# Designing a minibinder for a Mytilus NTR domain-containing protein

The target is an NTR domain-containing protein from Mytilus, possibly just one domain of it.

Target sequence: MFILFREEAFCRAAFVIRGIVKNSRTLASSWVEFDVEVKDNFKNKVNNMIKVRSPKNSCGVRLTTGSEYLITGEVRSDSLYGRFYYTRLCVWVQILWQNISKDTQTALKTGTFTTC

Starting binder sequence: DEVYDIIIIVIMIMQEKAYELLKKKKQGLSSKEARREFKKFVKKLKKLLKKKGLLSKEVEDPIDETTEYILDLLN

Here is the predicted structure of the unmutated complex.
């Protein structure tokens, strides 16, 4: 479960955050978009409130409003939608923060995953 | 949401196997052998899921997409 928080998962991600899901919506039949309040930012600067998109397909994520997650993902660009934060189940991490070991939480907060 | 829970568990099992193989690569296992072992593992996993009646298209599609990403990771 927590194995993907290790060096490889951290290094592949464009962003790694601890965030609370505040809201979600369907966006143009293709996407689900989540409003995420960023509690910790472990890689690359992001705003305190960001929008994260996930595809509406078999690798789409289902995040519970009010719950707190470790979220990793990438930045994508689209000619119609511009630049946006993107995550999906098959590649990136979306795990309830409470399900992450204390050792892993500490490693994230202290920057132990800086080697790539 | 039983299907989603199955997908989560299956993807975590695949990721654990991937990290096992990455560790073996650091110890000398070739990329070719690591990819071969992972494909074999996925075939075995699919067989088990099929026996349990759990290998629907909704479950198999994310397995296949995850397999492609992990095979790239094992290069």
């Amino acid at each position: 479960m927590f194995i993907l928080f290790r060096e490889e998962a951290f290094c592949r991600a464009a962003f790694v955050i601890r965030g609370i899901v505040k809201n979600s919506r369907t966006l143009a039949s293709s996407w689900v978009e989540f409003d995420v309040e960023v509690k910790d930012n472990f890689k690359n600067k992001v705003n305190n409130m960001i929008k994260v998109r996930s595809p509406k397909n078999s690798c789409g994520v289902r995040l519970t409003t009010g719950s707190e997650y470790l979220i990793t993902g990438e930045v994508r660009s689209d000619s119609l939608y511009g630049r946006f934060y993107y995550t999906r189940l098959c590649v990136w991490v979306q795990i309830l923060w409470q399900n992450i070991s204390k050792d892993t939480q500490t490693a994230l907060k202290t920057g132990t995953f800086t080697t790539c | 949401d039983e299907v989603y829970d199955i997908i989560i568990i299956v993807i975590m099992i695949m990721q654990e196997k991937a990290y096992e193989l990455l560790k073996k690569k650091k110890q000398g296992l070739s990329s070719k052998e690591a990819r071969r072992e992972f494909k074999k593992f996925v075939k075995k996993l699919k067989k088990l899921l099929k026996k349990k009646g759990l290998l629907s298209k909704e479950v198999e599609d994310p397995i296949d997409e995850t397999t492609e990403y992990i095979l790239d990771l094992l290069n």

All structures and effects on binding here are a model's computed estimates, not laboratory measurements.

## Variant 1: L22K

Binder L22, in helix 1, has no steady contact with the target. Does L22K compromise binding?

Prediction: No, binding is about the same, and the starting design remains the baseline.

K22 forms a salt bridge with target E8, while binder Y19 loses its contact there. The gain and loss may cancel.

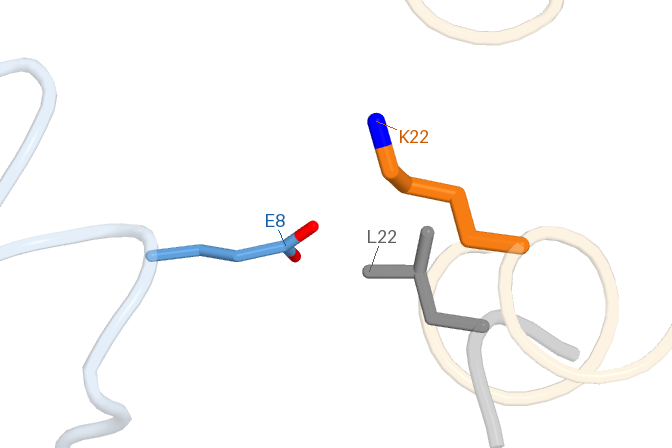
L22K near target E8, with the old side chain gray, the new one orange and target residues blue. These views use one predicted model apiece and draw its polar contacts as dashes; the discussion ignores those that don't recur across predictions.

## Variant 2: K23D

Binder K23, also in helix 1, has no lasting target contact. What does K23D do to binding?

Prediction: It enhances binding and becomes the baseline.

D23 forms a salt bridge with target R6, so a complementary charge is the likely benefit. Binder K26 now pairs with target E8, though it also sits near the like-charged R6, and binder E65 packs against target R88.

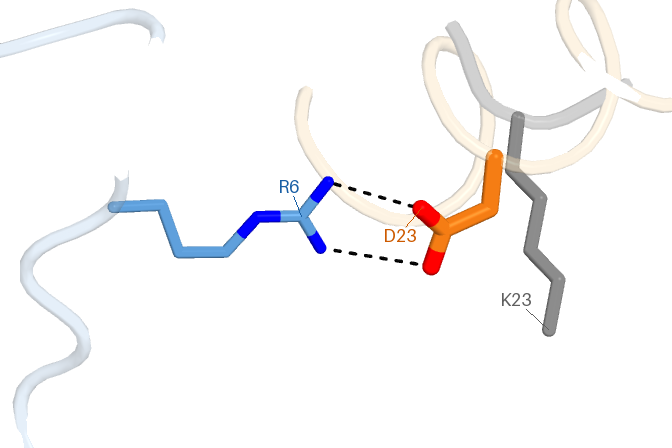
K23D near target R6.

## Variant 3: Y19I, D23Y, E58H, Y69M

In helix 1, binder Y19 lies against target L4, R6 and E8, and D23 pairs with R6. In helix 3, binder E58 makes a backbone hydrogen bond with target S58, and Y69 contacts R12 and V91. Do these substitutions improve, impair or maintain binding?

Prediction: They likely impair it greatly; the baseline stays.

H58 adds hydrogen bonding to target S58, but I19 only grazes the target, Y23 loses the salt bridge and M69 loses R12. Binder L22 and K26 also release target E8. The damage probably reflects several losses.

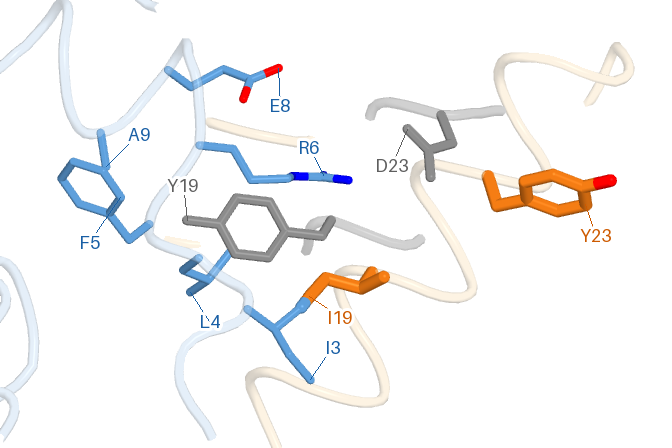
Y19I and D23Y with target I3, L4, F5, R6, E8 and A9.

## Variant 4: E16Y, D23Y

Binder E16, in helix 1, makes no steady contact, while D23 pairs with target R6. Are E16Y and D23Y an upgrade for binding?

Prediction: No, they are a downgrade and are dropped.

Neither tyrosine settles against the target, and binder M12 and E65 lose packing against target I3 and R88, respectively. The missing R6 salt bridge is a plausible cause, though D23Y is not tested alone.

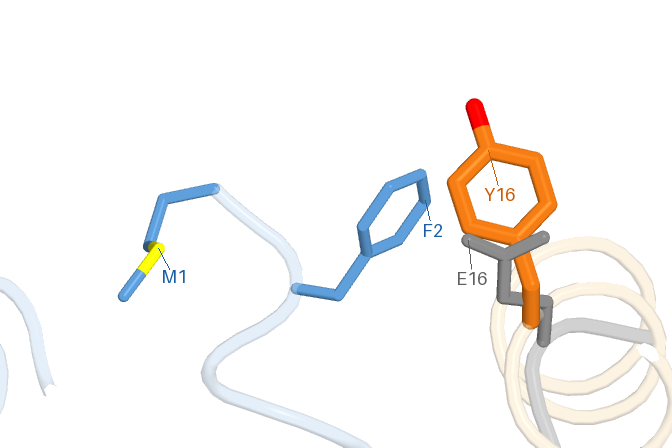
E16Y with target M1 and F2.

## Variant 5: M12K

Binder M12, in helix 1, rests against target M1 and I3. Does M12K tend to improve or spoil binding?

Prediction: It tends to improve it and joins the baseline.

K12 lies against target M1 and F2, with no salt bridge. A long side chain with a polar tip may suit this spot, but the contacts do not really explain the gain.

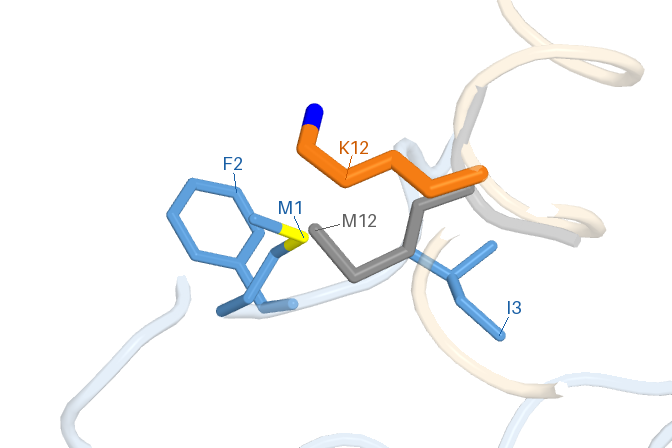
M12K with target M1, F2 and I3.

## Variant 6: Q15V, D23W, K26Y, P62T

In helix 1, binder Q15 touches target I3, while D23 and K26 pair with R6 and E8, respectively. In helix 3, binder P62 nestles against target S58, C59 and C90. Can these substitutions be regarded as beneficial for engaging the target?

Prediction: No, they are highly detrimental and are discarded.

The binder has no reliable modelled placement, so new contacts cannot be read. Removing the charges that pair with target R6 and E8 may contribute, but no substitution can be singled out.

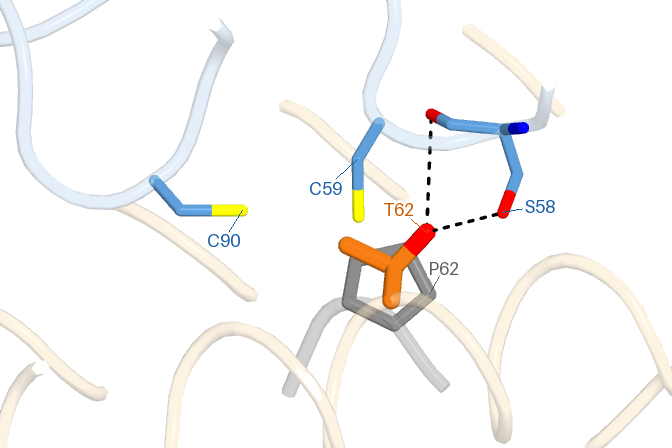
P62T with target S58, C59 and C90.

## Variant 7: Q15N, D23E, T66V, Y69F

Binder Q15 touches target I3, and D23 pairs with R6. In helix 3, binder T66 hydrogen-bonds to the backbone of target C90, and Y69 meets R12 and V91. Do these substitutions compromise binding?

Prediction: Yes, severely, so the baseline is unchanged.

N15 contacts target I3 and L4, and F69 keeps tyrosine's partners. However, E23 misses target R6 despite its negative charge, V66 touches C90 without a hydroxyl to bond with it, and binder K26 loses target E8. These lost polar interactions may share the blame.

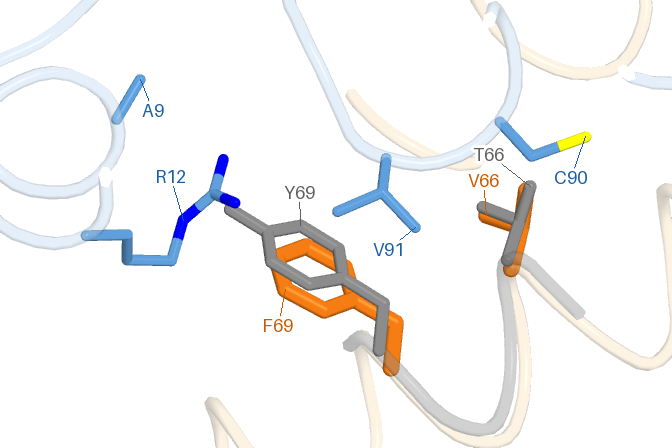
Y69F and T66V with target A9, R12, C90 and V91.

## Variant 8: P62L

Binder P62 sits against target S58, C59 and C90. What does P62L do to binding?

Prediction: It impairs binding greatly and is set aside.

L62 touches the same residues, and binder Y19 gains a hydrogen bond to the backbone of target L4. Yet binder D1 and Y4 lose interactions with target R62, and binder E58 loses its bond to target S58. Leucine may be too bulky here, shifting the binder.

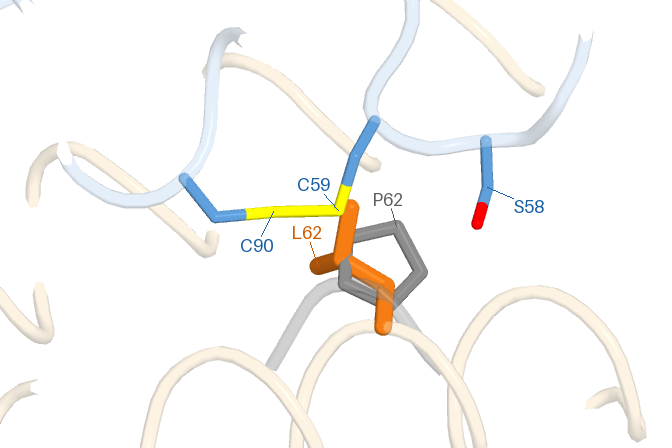
P62L with target S58, C59 and C90.

## Variant 9: I7K, P62V

Binder I7, in helix 1, only brushes target S58 and L89, while P62 contacts S58, C59 and C90. Do I7K and P62V improve, impair or maintain binding?

Prediction: They likely improve it, and both enter the baseline.

K7 hydrogen-bonds to the backbone of target S58 and lies along L89. V62 keeps S58 and C90, and binder D61 gains a bond to S58, although binder E58 loses its own and I11 leaves target C90. Lysine's reach and valine's compactness could both help.

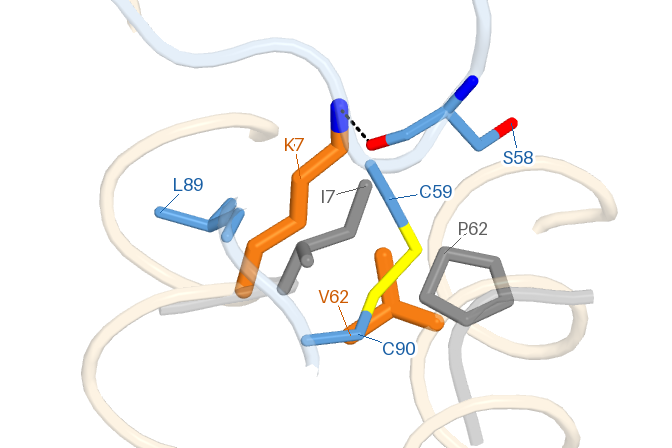
P62V and I7K with target S58, C59, L89 and C90.

## Variant 10: V62I, E65M

Binder V62 touches target S58 and C90. Its helix 3 neighbor E65 lies against target C59 and C90 and forms a salt bridge with R88. Are V62I and E65M an upgrade for binding?

Prediction: No, they are a downgrade; the baseline holds.

I62 adds contact with target C59, and binder K12 bonds to the backbone of target F2. But M65 loses R88, and binder T66 loses its bond to target C90. Crowding at binder position 62, lost polarity at 65, or both could be responsible.

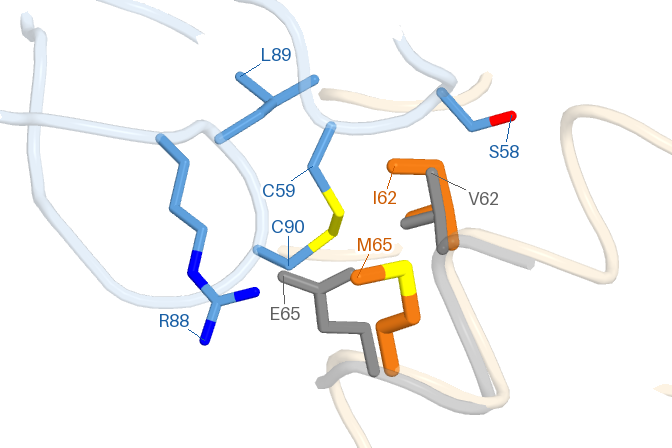
E65M and V62I with target S58, C59, R88, L89 and C90.

## Variant 11: K7D

Binder K7 bonds to the backbone of target S58 and rests on L89. Does K7D tend to improve or spoil binding?

Prediction: It tends to spoil it badly and is not kept.

D7 hardly reaches either residue, and binder T66 loses its bond to target C90. Aspartate is short and cannot donate a hydrogen bond to a backbone carbonyl as lysine can, which probably explains the drop.

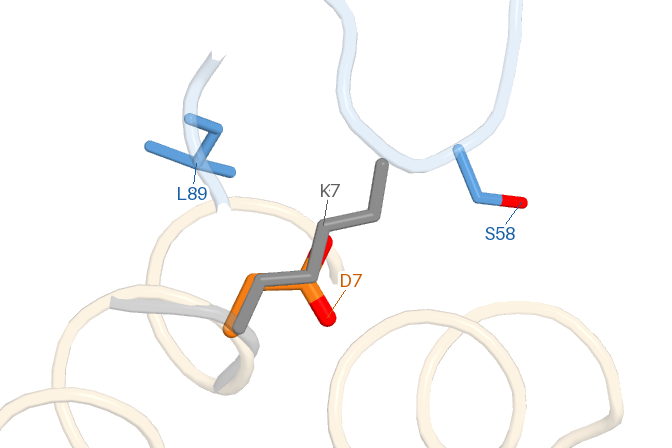
K7D with target S58 and L89.

## Variant 12: K12Q, Q15F, T66S, L73M

Binder K12 now touches target F2, and Q15 skims I3 and L4. Binder T66 bonds to the backbone of target C90, and L73, in helix 3, contacts R12. Can these substitutions be regarded as beneficial for engaging the target?

Prediction: Yes, they are beneficial together and form the new baseline.

Q12 meets target I3, F15 lightly touches C90 and V91, S66 preserves the hydrogen bond, and M73 stays against R12. Binder I11 regains target C90, and binder Y69 gains a hydrogen bond to target R12. A better overall fit seems likely, with no single substitution earning the credit.

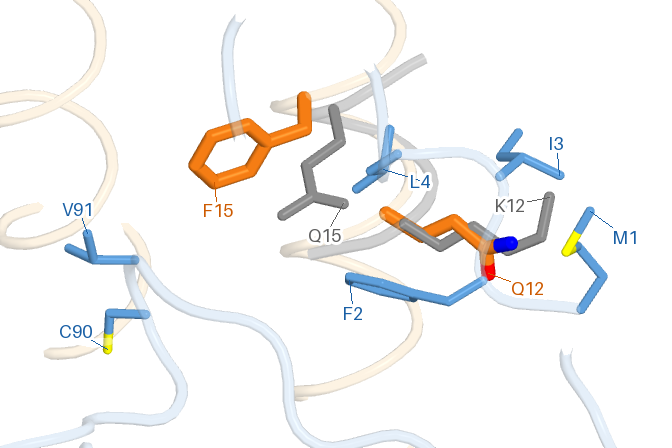
K12Q and Q15F with target M1, F2, I3, L4, C90 and V91.

## Variant 13: E58D

Binder E58 leans against target S58. Does E58D compromise binding?

Prediction: No, binding is intact but no better, so the baseline keeps E58.

D58 hydrogen-bonds to target S58. Trading packing for a hydrogen bond is apparently an even exchange here.

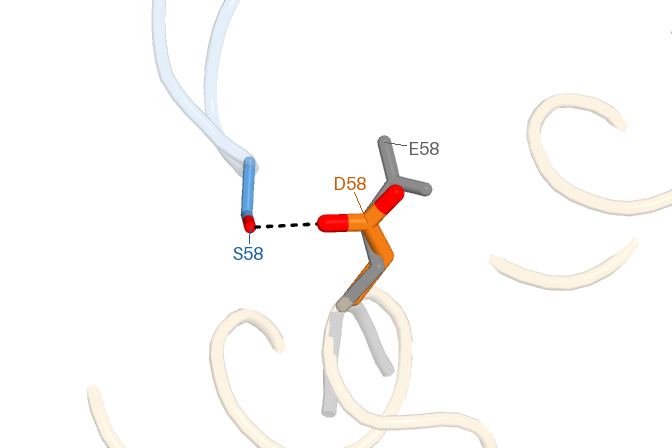
E58D near target S58.

## Variant 14: D61E

Binder D61, in helix 3, packs against target S58 and hydrogen-bonds to it. What does D61E do to binding?

Prediction: It leaves binding essentially unchanged, and D61 stays.

E61 loses the packing but keeps the bond, suggesting that either carboxylate can serve.

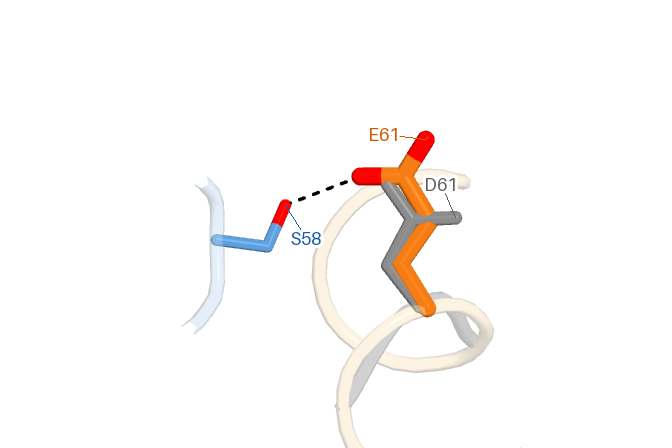
D61E near target S58.

## Variant 15: E65Q

Binder E65 contacts target C59 and C90 and pairs with R88. Does E65Q improve, impair or maintain binding?

Prediction: It likely maintains it, and the baseline retains E65.

Q65 keeps target C59 and C90 and replaces the salt bridge with a hydrogen bond to R88. A polar partner seems sufficient, even without a charge.

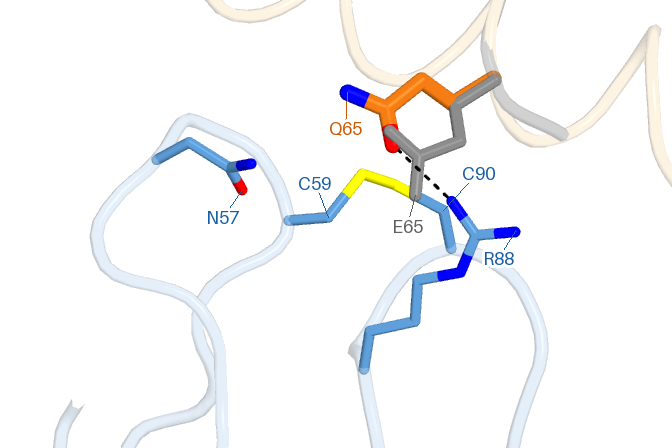
E65Q with target N57, C59, R88 and C90.

## Variant 16: E16L, Y19W, L22M, E65Y

Binder E16 grazes target L4, Y19 contacts L4 and R6, and L22 touches E8. Binder E65 meets target C59, C90 and R88. Are these substitutions an upgrade for binding?

Prediction: No, they are a downgrade and are left out.

L16 and M22 behave like their predecessors, and W19 adds target E8, but Y65 loses R88. That loss echoes E65M and may be the cause, though neither substitution is isolated.

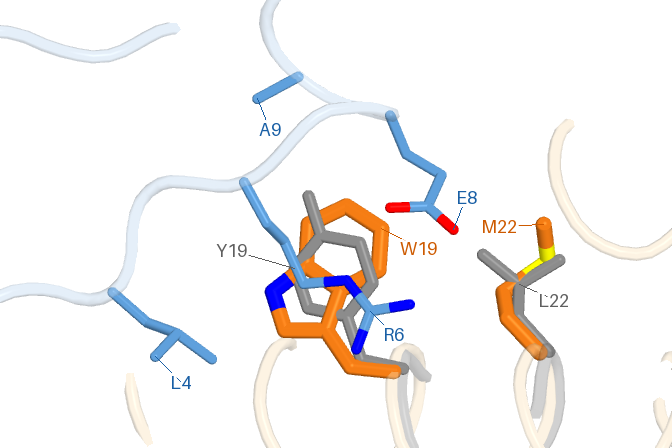
Y19W and L22M with target L4, R6, E8 and A9.

## Variant 17: K7I, I11V, V62A, S66V

Binder K7 and S66 bond to the backbones of target S58 and C90, respectively. Binder I11, in helix 1, contacts target L89 and C90, and binder V62 contacts target S58 and C90. Do these substitutions tend to improve or spoil binding?

Prediction: They tend to spoil it severely; the baseline stands.

I7 and V66 still touch the target but lose their hydrogen bonds. V11 loses target L89, A62 makes only faint contact, and binder D61 releases target S58. Weaker packing and missing bonds probably combine.

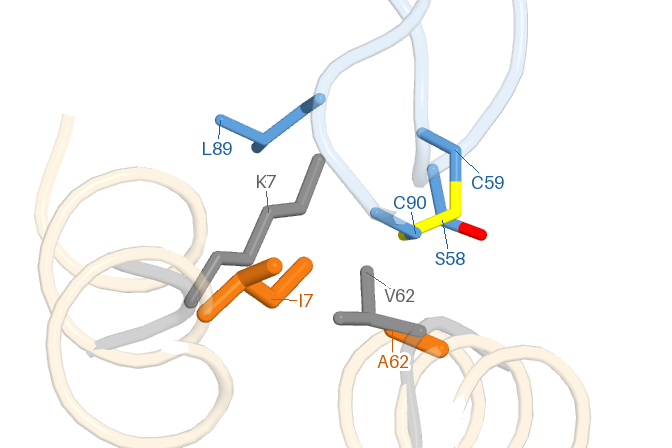
K7I and V62A with target S58, C59, L89 and C90.

## The final design

Variant 12 is the best overall, with a confidently modelled interface and far better predicted binding than the start. It carries I7K, M12Q, Q15F, K23D, P62V, T66S and L73M.

Final binder sequence: DEVYDIKIIVIQIMFEKAYELLDKKKQGLSSKEARREFKKFVKKLKKLLKKKGLLSKEVEDVIDESTEYILDMLN

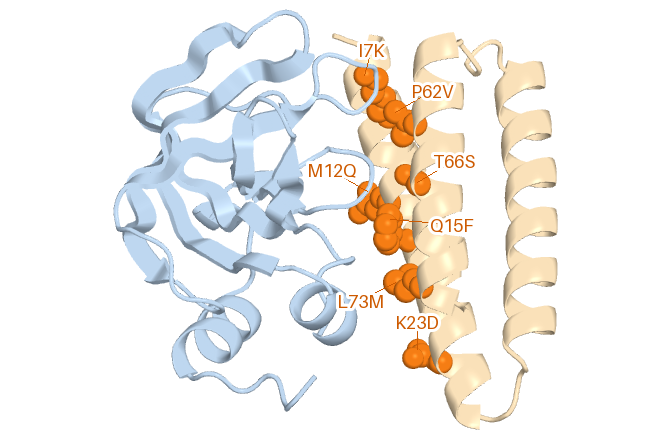
The final complex, with the target pale blue, the binder pale orange and side chains that differ from the start as orange spheres.

## What this target wants from a binder

Around target S58, C59, L89 and C90, the predictions favor close packing combined with hydrogen bonds to the backbone. Binder Y4, I8 and I11 cover L89, while a long donor, K7, reaches S58. Binder position 62 appears to need a compact residue such as valine, and position 66 a small hydroxyl-bearing one. Either acid suits binder positions 58 and 61.

The target's arginines favor acidic or polar partners: binder D1 for R62, D23 for R6, E65 or Q65 for R88, and Y69 and D72 for R12. Binder Y19 adds aromatic packing against target L4 and R6, and binder K26 pairs with target E8. At binder position 12, lysine is favored over methionine, and glutamine appears in the best combination.

The predictions argue most directly against aspartate at binder position 7 and leucine at 62. With less certainty, because these changes come in combinations, they also discourage replacing D23, even with glutamate, placing methionine or tyrosine at 65, and removing the hydroxyl at 66.